Student: The target is a DUF3010 domain-containing protein from Gammaproteobacteria: MKICAVELRSNEAVICLLTKSNGLFDLPECRAQKFIMQDSMDNEQMRNFQQTFKKLLDDYQIDRVVIRTRETRGKFAGSAIGFKLEAAIQLIDGVEVDFITSQEIKQKLKRNPLAIEFRATGLRQFQEAAFMTGYAYLGK

The starting design is a 63-residue minibinder: MSAARREYIARFDELERQYESGEIPAEVFKRRFALQGYGGLDPADPEDRAVIEEMMRRFEAAQ

Predicted structure:
């Protein structure tokens, strides 16, 4: 299975591609690390985000998008722009989208902790949450 | 033997096979082994720890 893990924060969709095959994890090469929304009130920019995201999924033959959930209310609620990007991803024709909570991620990482330091992955530091989302999702 | 131990050994067996056959390079072998973690085993459990240590010995010997 090849997944695109997504952390939505502020006006960005941060991504990390992961694979699991025969029980073995890997990190496929990917030239894209995040997508930035400058003006979510601009219909063209929202459409371009969705089309660009879909092209990534097609080019890398992604089986599923996995999104870390965010609160909708309260002091720690996710940004409104982030929820608009989430919806744009969900509406991509033919895409499979699964959600995973921070609590689920924490529990899954307890059962299968990462045995290397994150920096050893070669990913950018801002991708850590997206990586941990995908690693937990693919783990038992 | 537990299902978790069997699965962990089987994943290492497959990874070792890929490397020794030349299907994957050493860099990929090391990365995939590291990303496995303890494979759901508990290193505080003596039986699980023995399996982890044996796979680590085999990993080192294969290089």
């Amino acid at each position: 299975m090849k997944i695109c893990a997504v952390e939505l924060r502020s006006n960005e969709a941060v991504i990390c591609l992961l694979t699991k095959s025969n029980g073995l994890f890997d990190l496929p090469e990917c030239r894209a690390q995040k997508f930035i929304m400058q003006d979510s009130m601009d219909n063209e920019q929202m459409r371009n985000f969705q089309q660009t995201f879909k092209k990534l999924l097609d080019d890398y033959q992604i089986d599923r998008v996995v999104i870390r959930t965010r609160e909708t209310r309260g002091k720690f609620a996710g940004s409104a722009i982030g929820f608009k990007l989430e919806a744009a991803i969900q509406l991509i024709d033919g895409v499979e989208v699964d959600f995973i909570t921070s609590q689920e991620i924490k529990q899954k990482l307890k059962r299968n902790p990462l045995a290397i330091e994150f920096r050893a992955t070669g990913l950018r530091q801002f991708q850590e949450a997206a990586f941990m989302t995908g690693y937990a999702y693919l783990g038992k | 033997m537990s299902a978790a131990r069997r699965e962990y050994i089987a994943r290492f067996d497959e990874l070792e096979r890929q490397y020794e056959s030349g299907e994957i390079p050493a860099e990929v072998f090391k990365r995939r082994f590291a990303l496995q973690g303890y494979g759901g085993l508990d290193p505080a459990d003596p039986e699980d720890r023995a399996v982890i240590e044996e796979m680590m010995r085999r990993f080192e010997a294969a290089q």

Where do they meet?

Tutor: The site includes a target strand, L24 to D26, the loop from N112 to I116, and helix residues F131 and Y135. Every structure and ranking here is a model's prediction, with no laboratory measurement behind it. Each mutant is compared with the template, the best design so far.

Student: What about R11V+E14D+Q36R? Binder R11 rests on target G23, E14 has no stable partner, and Q36 grazes target L24, N112 and Y135.

Tutor: It ranks higher and becomes the template. V11 reaches both G23 and L24, D14 stays free, and R36 brushes N112 and Y135. Valine plausibly suits the nonpolar L24, but this mutant can't separate the three mutations.

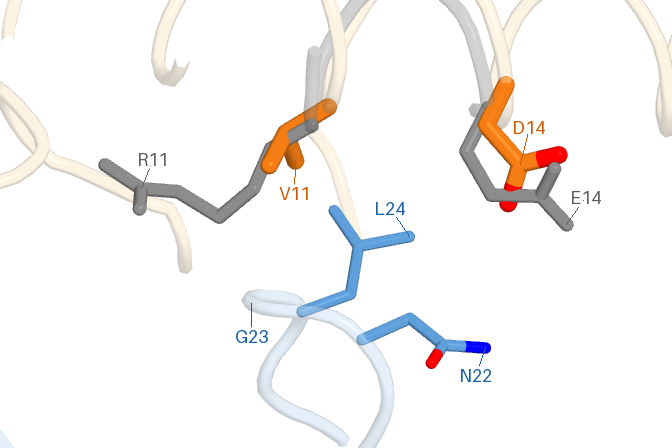
R11V and E14D near target N22, G23 and L24, with old side chains gray, new ones orange and target residues blue. In every panel, a dashed line is a polar contact in that particular model; the text follows the consensus of the predictions, so the two can differ.

Student: And M56I? M56, in the binder's third helix, has no lasting target contact.

Tutor: This ranks higher and is carried forward. I56 has no target partner either, so contacts don't explain the gain. It may improve the binder's own packing.

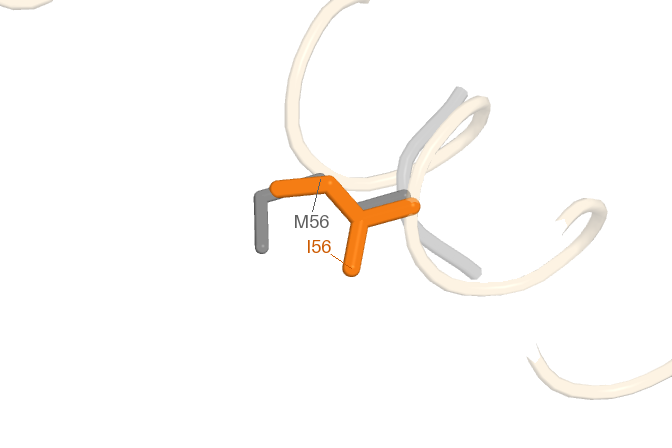
M56I, with no target residue close enough to draw.

Student: In D14E+G39A, D14 starts without a partner, and loop residue G39 just skims target N112.

Tutor: The pair ranks higher, giving a new template. E14 lies against target N22, and A39 makes a backbone hydrogen bond to N112. Binder G37 and Y38 also gain backbone hydrogen bonds, to target Y135 and N112 respectively. Alanine, less flexible than glycine, may settle the loop, though either mutation could be responsible.

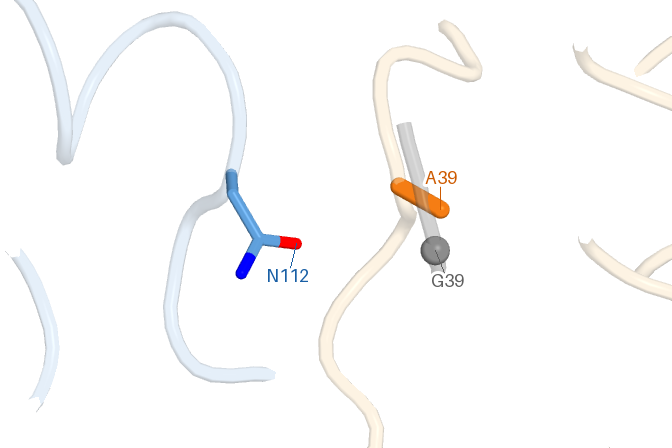
G39A beside target N112.

Student: How does L15I fare? L15, in the first helix, sits against target L24.

Tutor: It ranks far lower, so the template stays. No reliable bound arrangement emerges. Isoleucine branches closer to the backbone, which may suit this helix or contact less well.

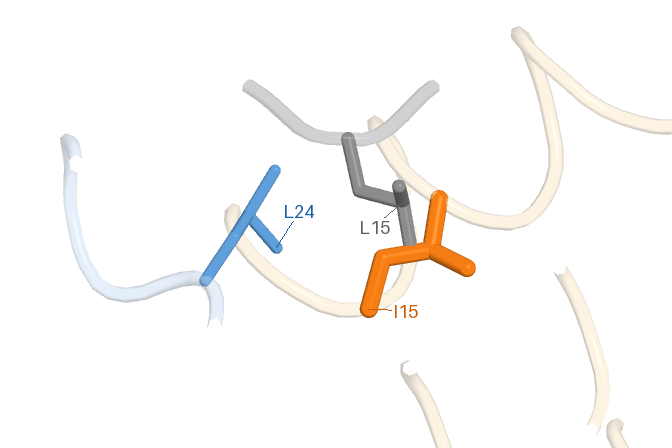
L15I beside target L24.

Student: Take L15I+R36Q+F59Y. L15 meets target L24, R36 now grazes target F25, N112, A115 and Y135, and F59, in the third helix, has no steady partner.

Tutor: That ranks much lower, and its placement is uncertain. L15I already costs a lot alone, so the other mutations can't be judged here.

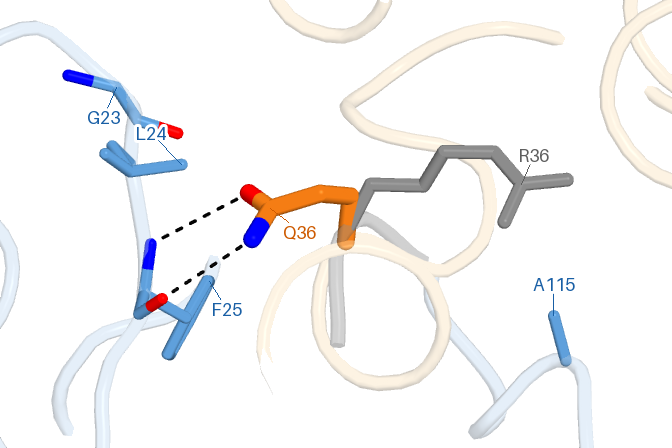
R36Q with target G23, L24, F25 and A115.

Student: What of I9T+R36Q? I9, in the first helix, doesn't engage the target, while R36 has those light contacts.

Tutor: It ranks far below the template, with no dependable contacts to read. Polar threonine might weaken the binder's packing, or the arginine may be missed.

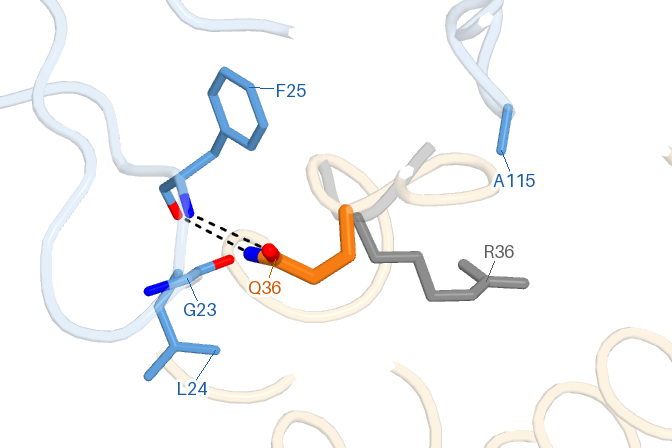
R36Q near target G23, L24, F25 and A115.

Student: And F59Y alone, where phenylalanine has no regular target contact?

Tutor: A much lower rank results. Y59 also stays off the target, so its contacts offer no explanation. Perhaps the added hydroxyl fits poorly among the binder's helices.

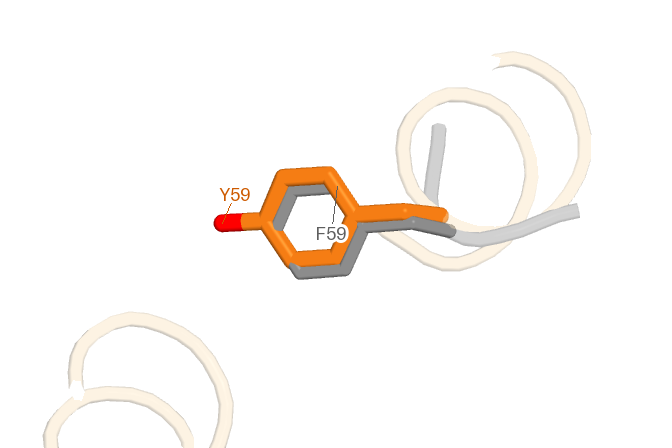
F59Y, with no target residue near enough to show.

Student: R36Q+F59Y changes that phenylalanine along with the arginine skimming the target.

Tutor: Together they rank far lower, and the binder can't be placed with confidence. R36Q evidently doesn't rescue F59Y.

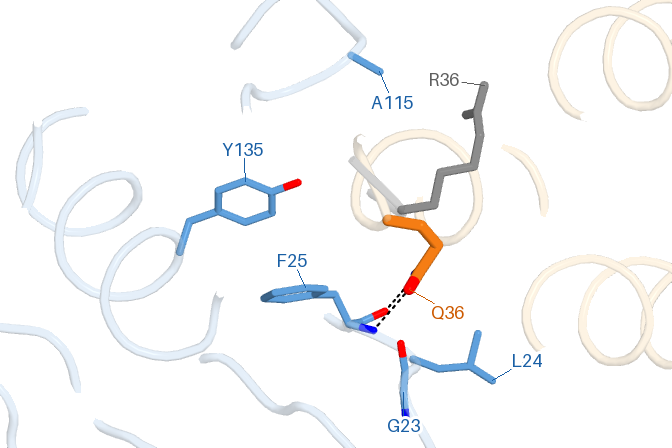
R36Q alongside target G23, L24, F25, A115 and Y135.

Student: How about L15I+F33L+F59Y? L15 touches target L24, but neither F59 nor F33, in the second helix, holds a target contact.

Tutor: This mutant ranks much lower, without a trustworthy complex. Two of its mutations are costly alone, so the effect of F33L remains unknown.

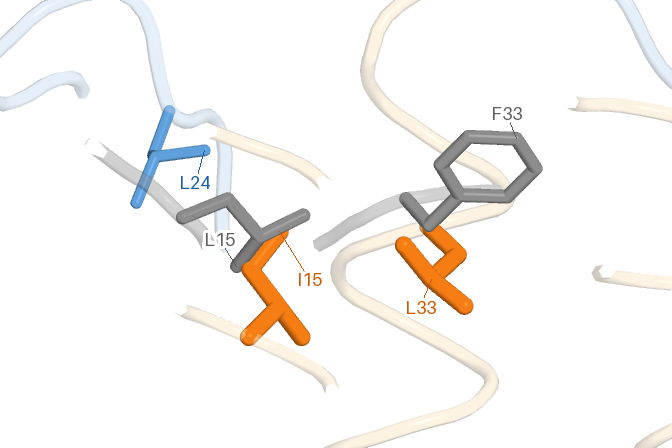
L15I and F33L with target L24.

Student: Consider V11N+L35R+G37M. V11 covers target G23 and L24. L35 nestles among target F25, D26, L27 and F131, and both it and G37 make backbone hydrogen bonds to Y135.

Tutor: It ranks far lower, and no clear binding mode is predicted. Arginine would bring charge into a largely hydrophobic patch, asparagine would put a polar group by L24, and methionine could crowd the loop. Any of these might contribute.

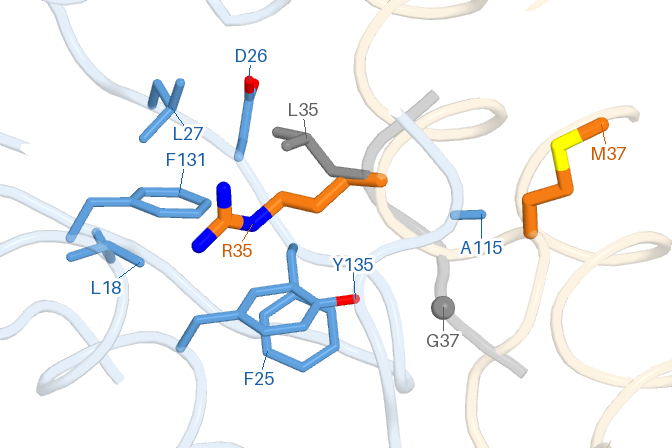
L35R and G37M laid onto the template's pose, with target L18, F25, D26, L27, A115, F131 and Y135.

Student: What happens with L15M+R32M+G37R? L15 and G37 contact target L24 and Y135 respectively, and R32 lies against target D26, forming a salt bridge.

Tutor: The rank is much lower, and the interface is unresolved. Methionine can't keep the salt bridge, and arginine may strain a loop shaped around glycine, but no mutation is isolated.

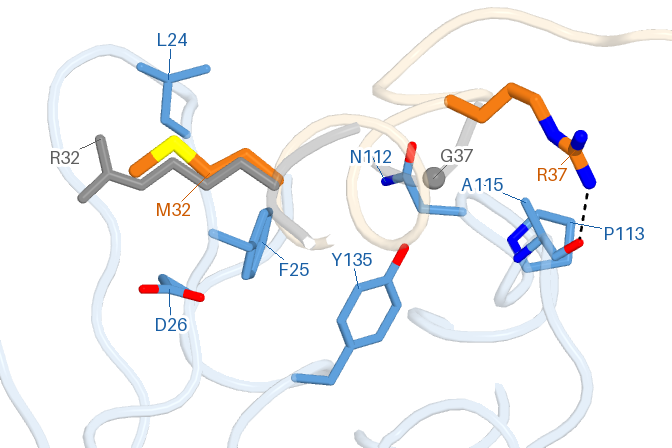
R32M and G37R with target L24, F25, D26, N112, P113, A115 and Y135.

Student: And R36Q alone, given R36's glancing contacts with target F25, N112, A115 and Y135?

Tutor: It ranks much lower, and no dependable complex is predicted. Arginine therefore matters in this template, although such faint contacts don't explain why.

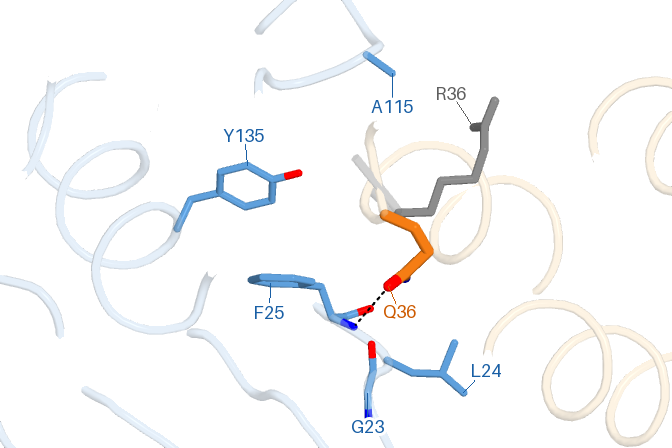
R36Q with target G23, L24, F25, A115 and Y135.

Student: How does L15F+A34G+Y38A compare? L15 meets target L24 and A34 meets target I116. Y38 rests on target P113 and A115, besides its backbone bond to N112.

Tutor: It ranks far lower, leaving the binder's position in doubt. Trimming A34 and Y38 would remove nonpolar surface facing the target loop, while phenylalanine may fit poorly at 15. Their shares are unclear.

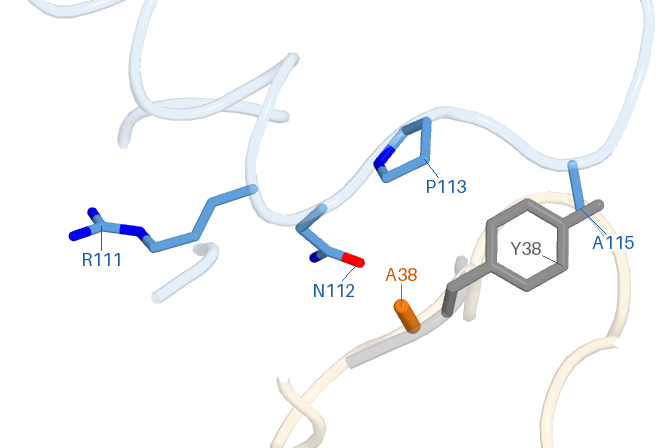
Y38A with target R111, N112, P113 and A115.

Student: In E7A+Q18W+R32P, E7 starts with a salt bridge to target K140, Q18 brushes target N22 and L24, and R32 pairs with target D26.

Tutor: The trio ranks much lower, with no convincing placement. Neither salt bridge could survive, and proline probably distorts the second helix, though the large tryptophan could matter too.

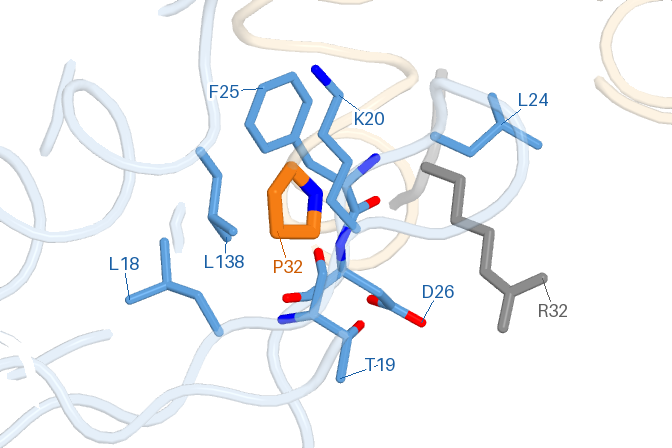
R32P laid onto the template's pose, with target L18, T19, K20, L24, F25, D26 and L138.

Student: What about V11R? It restores the starting residue where valine contacts target G23 and L24.

Tutor: The reversal ranks far lower. R11 touches G23 and hydrogen-bonds to its backbone, but loses L24 and sits near the positive target K20. Repulsion and lost hydrophobic contact probably outweigh the new bond.

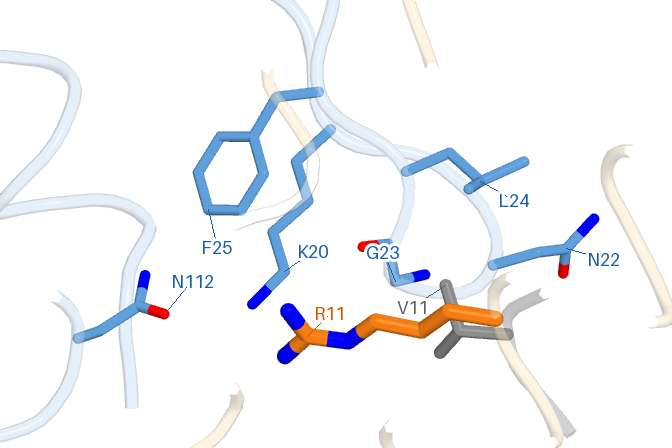
V11R with target K20, N22, G23, L24, F25 and N112.

Student: R36G removes the side chain that grazes target F25, N112, A115 and Y135. How does it rank?

Tutor: Far lower. G36 only brushes Y135, and binder Y38 loses its contact with target P113. Since glutamine also falls short, arginine's length or charge may help position the neighboring loop.

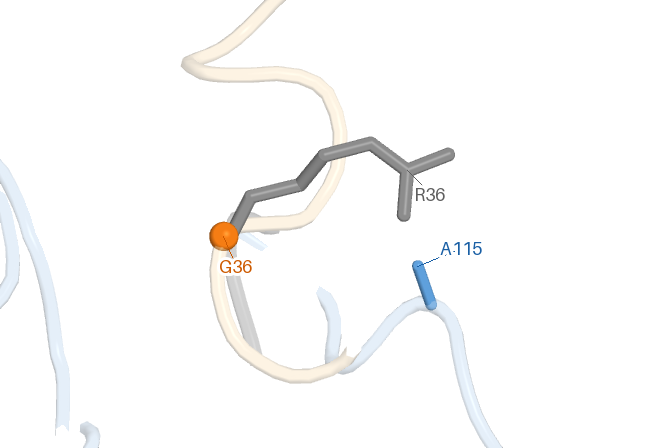
R36G near target A115.

Student: Which design is best overall?

Tutor: The one carrying R11V+Q36R+G39A+M56I, with E14 restored. It ranks far higher than the start and has a confident predicted interface: MSAARREYIAVFDELERQYESGEIPAEVFKRRFALRGYAGLDPADPEDRAVIEEMIRRFEAAQ

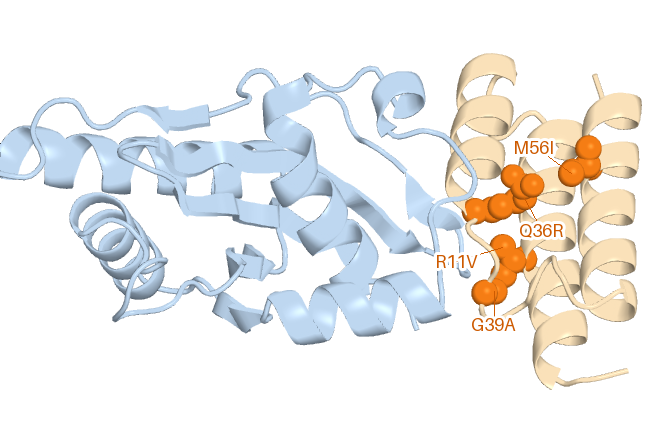
The final complex, with the target pale blue, the binder pale orange and side chains that differ from the start as orange spheres.

Student: So what does this target want from a binder?

Tutor: The predictions favor well-fitted nonpolar side chains: binder V11 and L15 on target L24, L35 among target F25, L27 and F131, and A34 on target I116. Around them, binder R31 and R32 pair with target D26, and E7 with K140. The binder's G37 to A39 loop makes backbone hydrogen bonds to target Y135 and N112, with Y38 covering P113 and A115.

Single mutations support binder V11, L15, R36, I56 and F59, while the other positions rest on contacts or combined mutants. The predictions disfavor positive charge near target K20, isoleucine at binder position 15, glutamine or glycine at 36, and tyrosine at 59, even though that position lies off the interface.